Engineer: The target is a class I/II aminotransferase domain protein from Pentapetalae, a group of flowering plants.

Its sequence: MNAVAEHIRNLESRSKRLKEALENCGWEVVQSCGGVSMVAKPSAYLNKTVKISRHSSGSGEKTATEQIKLDDSNIREAIVKATGLCINSGSWTGIPGYCRFTIALEESEFERALDCIAKFKSIVRAHS

Our starting 80-residue minibinder: SLLREMRKTEKKILLAASKGKKDKKSYKKLDKLLKKAGIKKKYRKKFIKELKKQARMVKGVPKPVPASYSIVDLLEFLQQ

Predicted structure:
Amino acid sequence: MNAVAEHIRNLESRSKRLKEALENCGWEVVQSCGGVSMVAKPSAYLNKTVKISRHSSGSGEKTATEQIKLDDSNIREAIVKATGLCINSGSWTGIPGYCRFTIALEESEFERALDCIAKFKSIVRAHS
Amino acid sequence: SLLREMRKTEKKILLAASKGKKDKKSYKKLDKLLKKAGIKKKYRKKFIKELKKQARMVKGVPKPVPASYSIVDLLEFLQQ
């Protein structure tokens, strides 16, 4: 039995893997797994400085590198620019300052998300 | 399925945005899919607004990882 039970077990496994990856990489997980998403605070990264590349709109201008001090307002964009990981703000769930991660992804997308979480930790440590 | 089409359309929008392009056809398609899913206008507007923010953030990112789709967040929010 059956595809439903295996699917639930897979979601539970992903939740455990995501929580472990986040906590090992300096995030404070606030919402324990039980659903298809997880809410976490980027606690270890706040007030750290990171170099990011900024790309001008469509004109063919070259990438500029800039240093930014990470805070609640810029952390999501910093992660996307540094690693390519697209995460949603927790703002429409009423939890400002937090990020929302989902496990309801294709397997390869989930694996890449875990890699990006680790990559961001490595990037910030190298620039701190 | 309807969810799969919405996720695929959202991914297409983000991949175009990473290259500096606004895929207007996909935005229109996504709004129609959201209507078909029974999602009320105020939530469709909020969803599109958040997707546009995400599209701006991925500009210039060569290989974005769409690991947290706004449509999944919306559906989970509406089921609470």

What is the site like?

Analyst: It centres on a target loop, Gly84 to Asn88, with Trp92, Arg76, Arg100 and Glu109 around it. The binder lays its own loop along that backbone, between two helices. All structures and outcomes here are computed, not measured.

Engineer: The first round changes binder Gly60 to Ala and Ala67 to Arg. Does the variant retain less affinity?

Analyst: Yes, far less is predicted. Ala67 rests against target Leu85, while Gly60 only grazes the target. The variant has no reliable placement, so poor accommodation of the long, charged arginine is only an inference. The start remains the incumbent, our best so far.

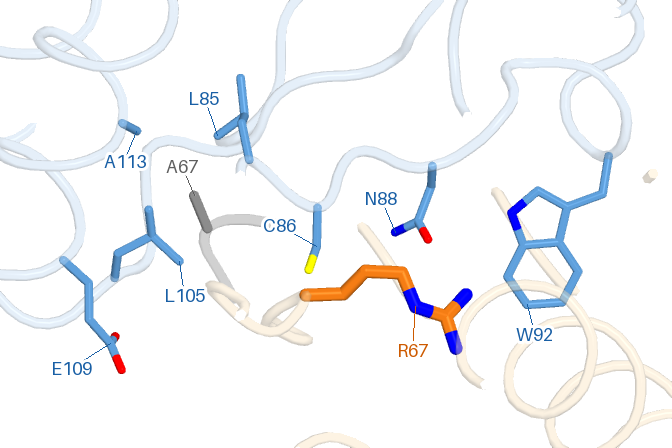
Ala67 to Arg, overlaid on the earlier pose near target Leu85 and Leu105, with the old side chain gray, the new orange and target residues blue. Dashes in these pictures mark polar contacts in a single prediction; the text goes by what most predictions agree on, which may be fewer bonds.

Engineer: Is binding lower or higher after Arg7 to Ser, Val61 to Phe and Ser68 to Tyr?

Analyst: Lower, as modelled. Position 7 loses its hydrogen bond to target Ala104, and Phe61 shifts to target Thr83 and Gly84. Ser68's bonds to target Cys86, Asn88 and Arg100 disappear, suggesting tyrosine is too bulky there.

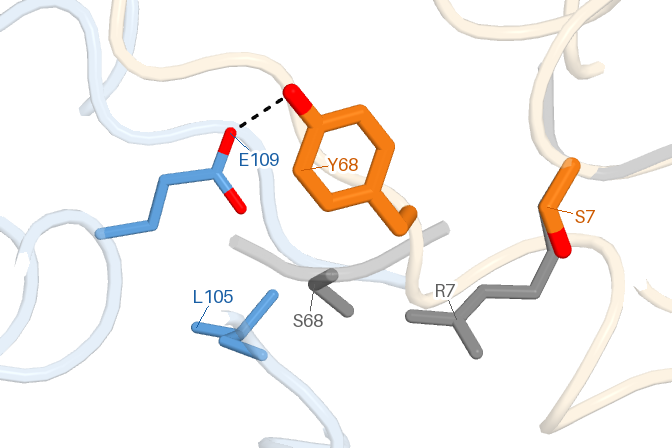
Ser68 to Tyr and Arg7 to Ser near target Leu105 and Glu109, with the old binder overlaid on the new pose.

Engineer: Do Lys11 to Tyr, Lys46 to Val and Val72 to Thr reinforce the interaction?

Analyst: No, they are predicted to undermine it. Val46 still meets target Trp92, but Lys11's salt bridge to target Glu109 goes, a plausible cost, along with position 72's faint contact.

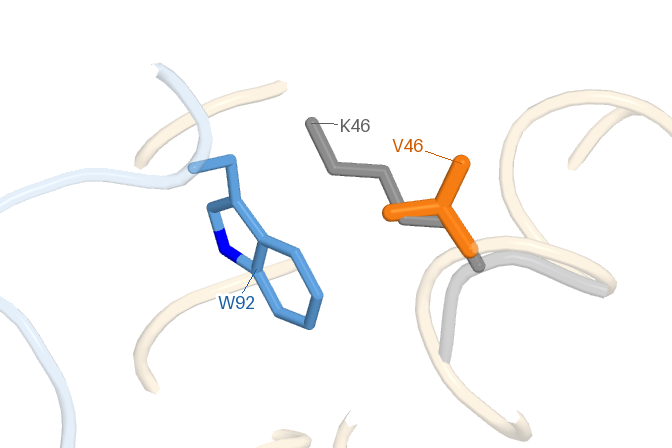
Lys46 to Val beside target Trp92.

Engineer: Do Lys63 to Glu and Val65 to Arg compromise binding?

Analyst: Yes, in the prediction. Position 63 is peripheral. Arg65 keeps the backbone bonds but leaves target Leu85 and puts positive charge beside target Arg112, probably causing repulsion.

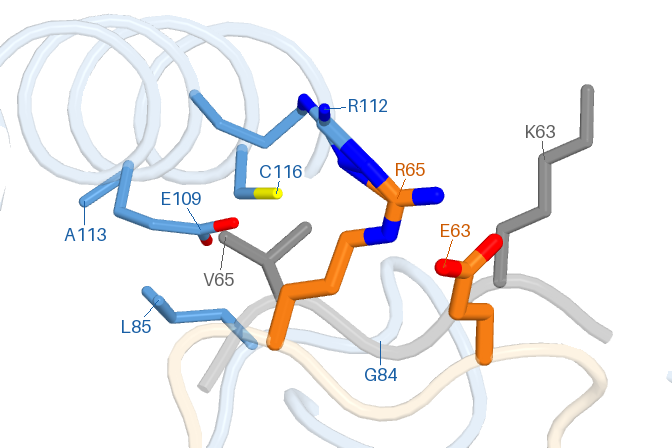
Val65 to Arg and Lys63 to Glu near target Leu85 and Arg112.

Engineer: Do Val58 to Gln and Ala67 to Lys raise, lower or preserve binding?

Analyst: They lower predicted binding sharply. Both originals make nonpolar contacts, with target Val80 and Leu85, and no dependable pose emerges. This is another long cation at 67, which casts suspicion there without isolating it.

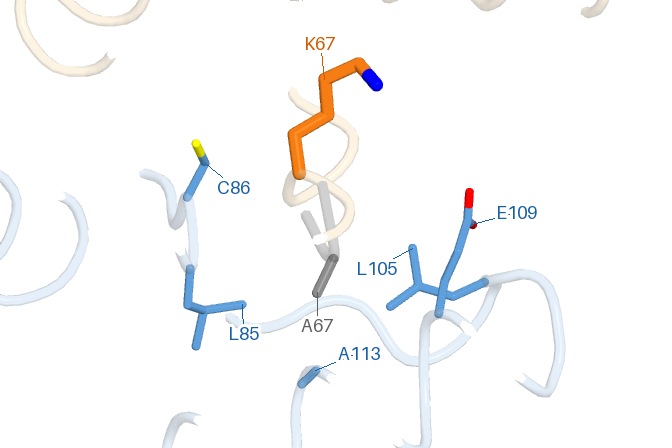
Ala67 to Lys near target Leu85 and Leu105.

Engineer: With Lys59 to Ile and Phe77 to Ala, is less affinity retained?

Analyst: Yes, less is expected. The backbone at 59 switches from target Lys81 to Arg54, and binder Met57 also loses its Lys81 bond, perhaps loosening that anchorage. Position 77 skims target Trp92 either way.

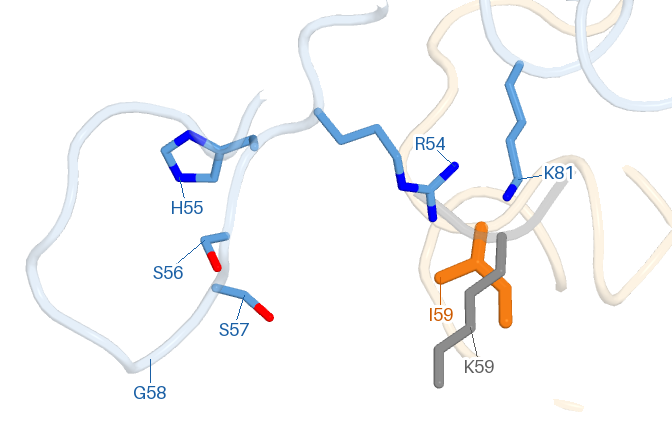
Lys59 to Ile near target Arg54 and Lys81.

Engineer: Which way does binding move after Gly60 to Ala, Val65 to Phe and Phe77 to Thr?

Analyst: Down, by prediction. Phe65 reaches further, to target Glu109 and Ala113, but binder Tyr69 loses its bond to that glutamate, and positions 60 and 77 disengage. A pose survives with Ala60, further implicating Arg67 in the first round.

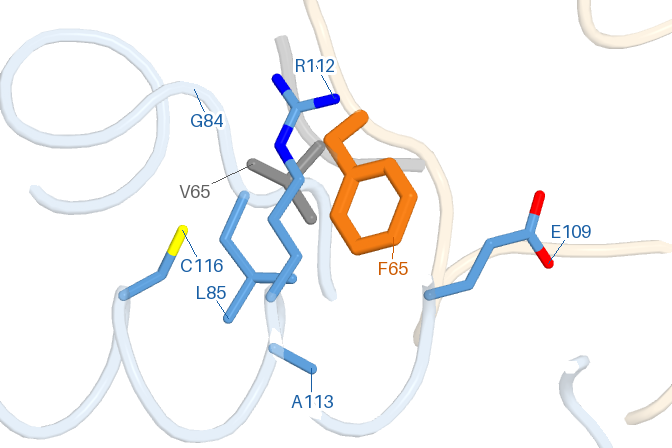
Val65 to Phe near target Glu109, Arg112 and Ala113.

Engineer: Is the interaction reinforced by Glu50 to Trp and Val58 to Asp?

Analyst: No, the modelled interaction weakens. Trp50 leans on target Trp92, and Asp58 trades packing on target Val80 for a salt bridge with Arg76. That bridge may not repay stripping water from the carboxylate.

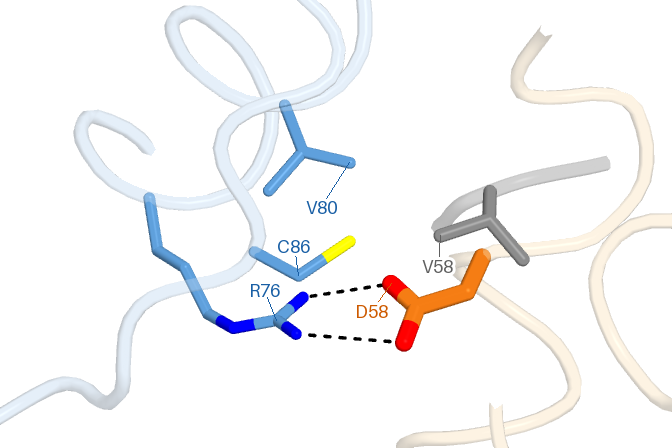
Val58 to Asp near target Arg76 and Val80.

Engineer: Do Phe47 to Met, Val72 to Glu and Phe77 to Tyr compromise binding?

Analyst: Yes, computed binding suffers. Met47 and Tyr77 both contact target Trp92, and Glu72 still brushes target Val36. Backbone bonds to target Lys81 vanish elsewhere, which these local contacts don't explain.

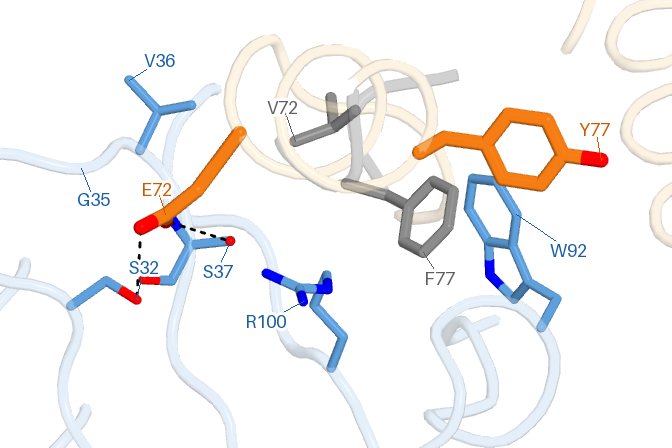
Val72 to Glu and Phe77 to Tyr near target Val36 and Trp92, with the old binder overlaid on the new pose.

Engineer: What do Lys53 to Glu and Pro64 to Leu do to binding?

Analyst: They raise predicted binding greatly, and both enter the new incumbent. Position 53 has no steady contact before or after, and Leu64 adds only a light touch on target Val80. Elsewhere, binder Tyr43 and Glu50 engage target Trp92, and binder Gln54 bonds to target Ile87's backbone. Removing proline may let the loop settle, or glutamate may suit target Arg76; neither replacement is isolated.

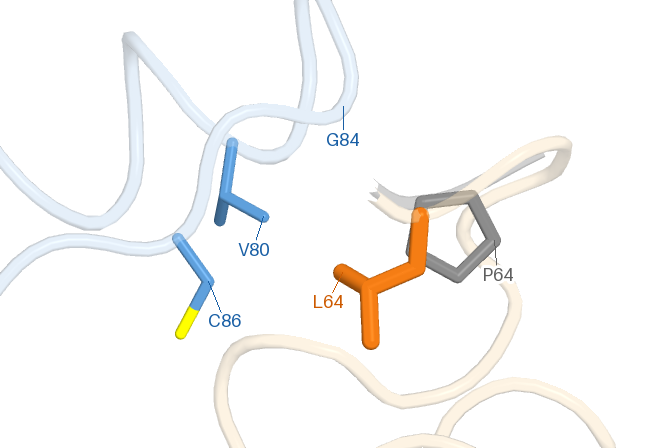
Pro64 to Leu near target Val80, Gly84 and Cys86.

Engineer: Do Lys46 to Trp, Phe47 to Ser and Tyr69 to Val leave less affinity than this incumbent has?

Analyst: Yes, much less is predicted, with no trustworthy pose. Lys46 and Phe47 lie against target Trp92, and Tyr69 against target Thr102 and Ala104, so disrupted aromatic packing is a plausible cause.

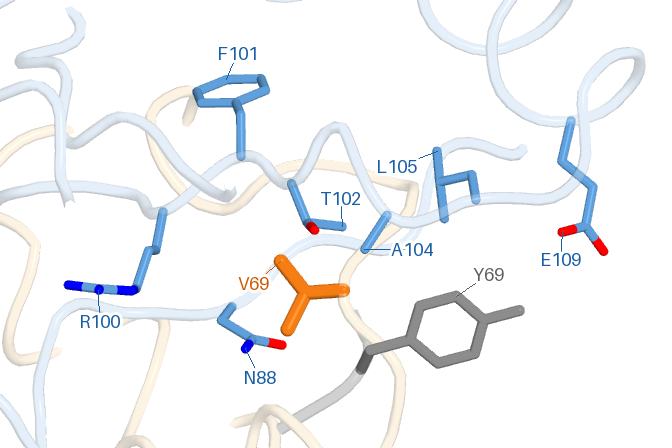
Tyr69 to Val, overlaid on the earlier pose near target Thr102 and Ala104.

Engineer: Is binding lower or higher after Ala67 to Val and Phe77 to Met?

Analyst: Lower, as computed. Val67 gains contact with target Leu85 but loses backbone pairing with Cys86, possibly because its branching crowds the chain. Position 77 slides from target Trp92 to Thr93.

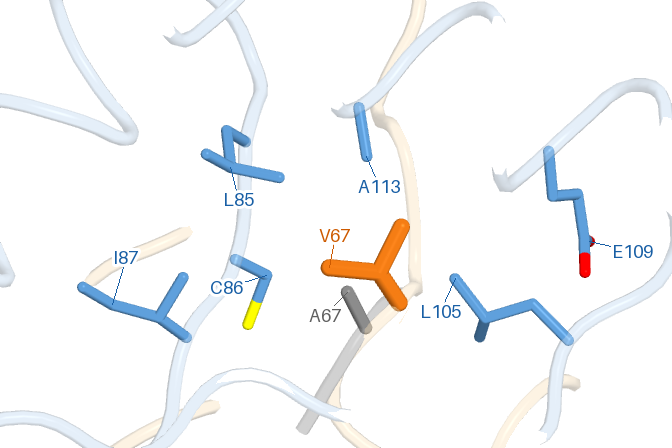
Ala67 to Val near target Leu85 and Cys86.

Engineer: Might Gln54 to Trp, Val58 to Tyr and Asp73 to Ser reinforce the interaction?

Analyst: No, they are expected to undermine it severely. Trp54 finds target Asn88 and Ser89, and Tyr58 adds target Val80. However, Asp73's salt bridge to target Arg100 and Gln54's bond to target Ile87 go, and extra packing apparently cannot compensate.

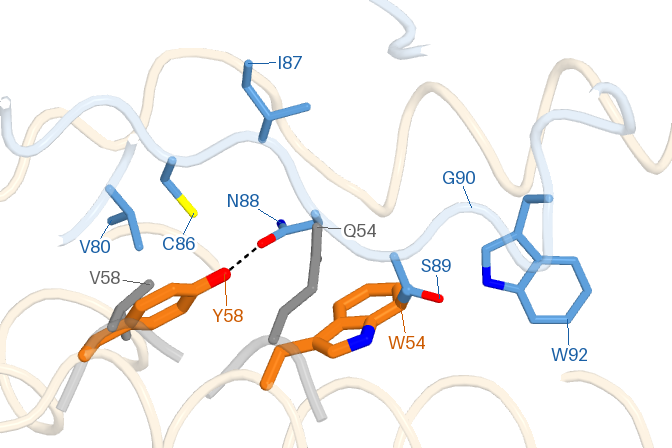
Gln54 to Trp and Val58 to Tyr near target Val80, Asn88 and Ser89.

Engineer: Is binding compromised by Val61 to Thr, Leu64 to Ala and Glu76 to Thr?

Analyst: Yes, heavily, in the prediction. Positions 61 and 64 withdraw from the patch around target Val80, while 76 swaps its salt bridge with target Arg100 for contact with Val36. Either loss could matter.

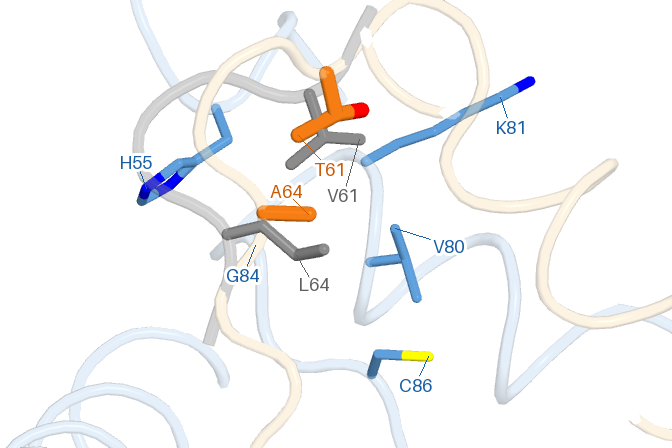
Val61 to Thr and Leu64 to Ala near target Val80 and Gly84.

Engineer: Do Ala67 to Phe and Tyr69 to Phe raise, lower or preserve binding?

Analyst: They lower modelled binding. Phe67 keeps its backbone pairing and nestles among target Leu85, Phe101 and Leu105. Yet Phe69 largely disengages, and binder Tyr43 and Glu50 lose their hold on target Trp92, so filling one spot may disturb others.

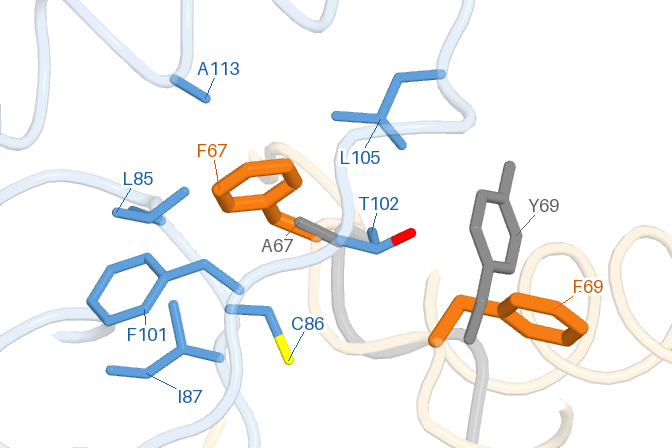
Ala67 to Phe and Tyr69 to Phe near target Leu85, Phe101 and Thr102.

Engineer: Is less affinity retained with Glu50 to Asn, Gln54 to Asn and Tyr69 to Ser?

Analyst: No, about the same is predicted, and the incumbent stays. Asn50 touches target Trp92 instead of hydrogen bonding to it, and Ser69 gives up tyrosine's packing. Asn54's bonds to target Arg76 and Asn88 may offset this.

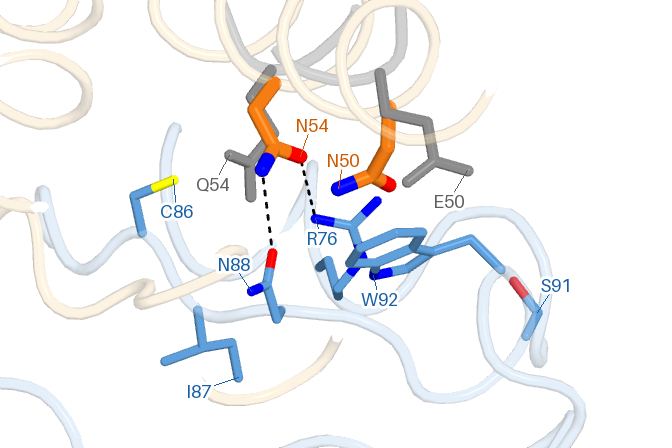
Gln54 to Asn and Glu50 to Asn near target Arg76, Asn88 and Trp92.

Engineer: Is binding lower or higher after Lys46 to Gln and Pro66 to Thr?

Analyst: Lower, by prediction. Gln46 stays against target Trp92, but Thr66 loses proline's contact with target Glu109. Neighbouring contacts rearrange, suggesting this proline helps shape the loop.

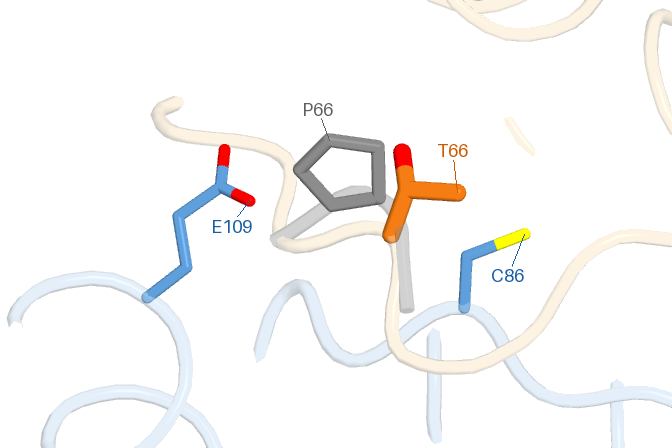
Pro66 to Thr near target Cys86 and Glu109.

Engineer: Do Glu50 to Asn, Val72 to Leu and Gln79 to Asn reinforce the interaction?

Analyst: Yes, they are predicted to, and all are carried forward. Asn50 exchanges bonds to target Ser91 and Trp92 for bonds to Arg76 and Asn88, while resting on the tryptophan. The longer Leu72 settles against target Val36, and 79 stays off the interface. Asn50 also appears in a neutral round, so it cannot take sole credit.

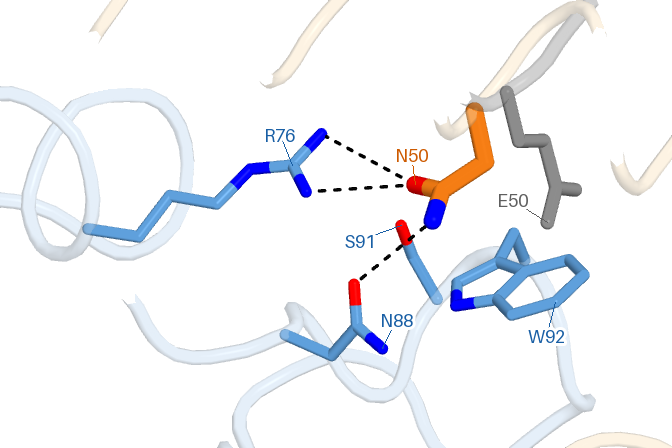
Glu50 to Asn near target Arg76, Asn88 and Trp92.

Engineer: Do Phe47 to Ile, Val61 to Tyr and Asp73 to Glu compromise binding relative to that incumbent?

Analyst: Yes, predicted binding falls steeply. Ile47 still meets target Trp92, but Tyr61 leaves target Val80, and backbone bonds to target Lys81 disappear. Glu73 gains hydrogen bonds yet loses the salt bridge to target Arg100, suggesting reach matters as well as charge.

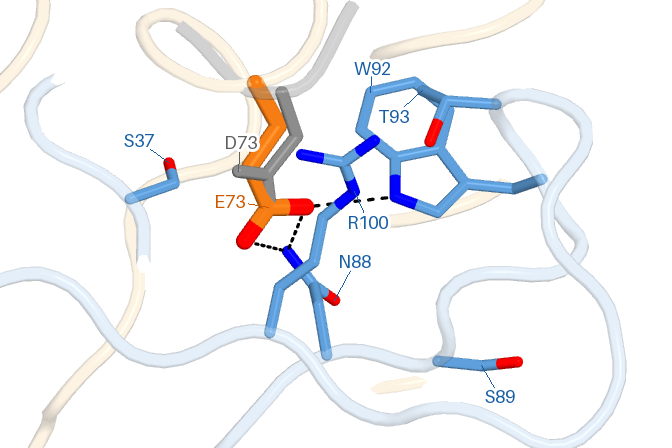
Asp73 to Glu near target Asn88, Trp92 and Arg100.

Engineer: Which design is best overall?

Analyst: The one combining Glu50 to Asn, Lys53 to Glu, Pro64 to Leu, Val72 to Leu and Gln79 to Asn. It is predicted to bind far better than the start, with a confidently modelled interface where Glu53 now forms a salt bridge with target Arg76.

Its sequence: SLLREMRKTEKKILLAASKGKKDKKSYKKLDKLLKKAGIKKKYRKKFIKNLKEQARMVKGVPKLVPASYSILDLLEFLNQ

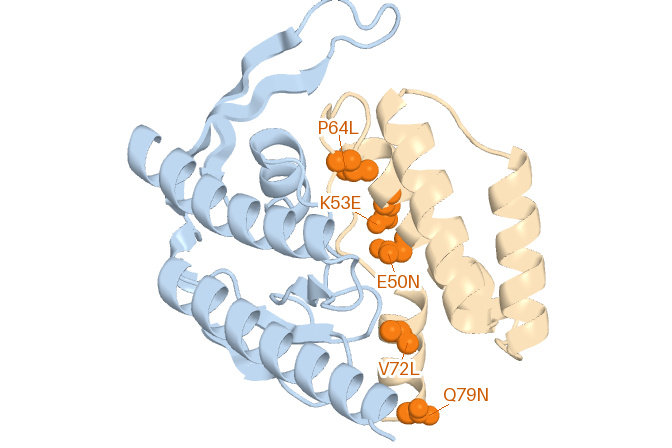
The whole final complex, target pale blue and binder pale orange, with side chains that differ from the start as orange spheres.

Engineer: What does this target want from a binder?

Analyst: The predictions favor a loop whose backbone pairs with target Gly84, Cys86 and Thr102, using compact binder residues Val65, Ala67 and Ser68. They favor nonpolar side chains at binder 58, 61 and 72, and binder Lys46, Phe47 and Leu74 around target Trp92. Amides at binder 50 and 54 suit target Asn88, while acidic Glu53, Asp73 and Glu76 meet the target's arginines.

Since replacements come in groups, individual preferences are inferred. The predictions argue against positive charge at 65 or 67, bulk at 68, and sacrificing backbone bonds to target Lys81 or salt bridges to target Arg100 for extra packing.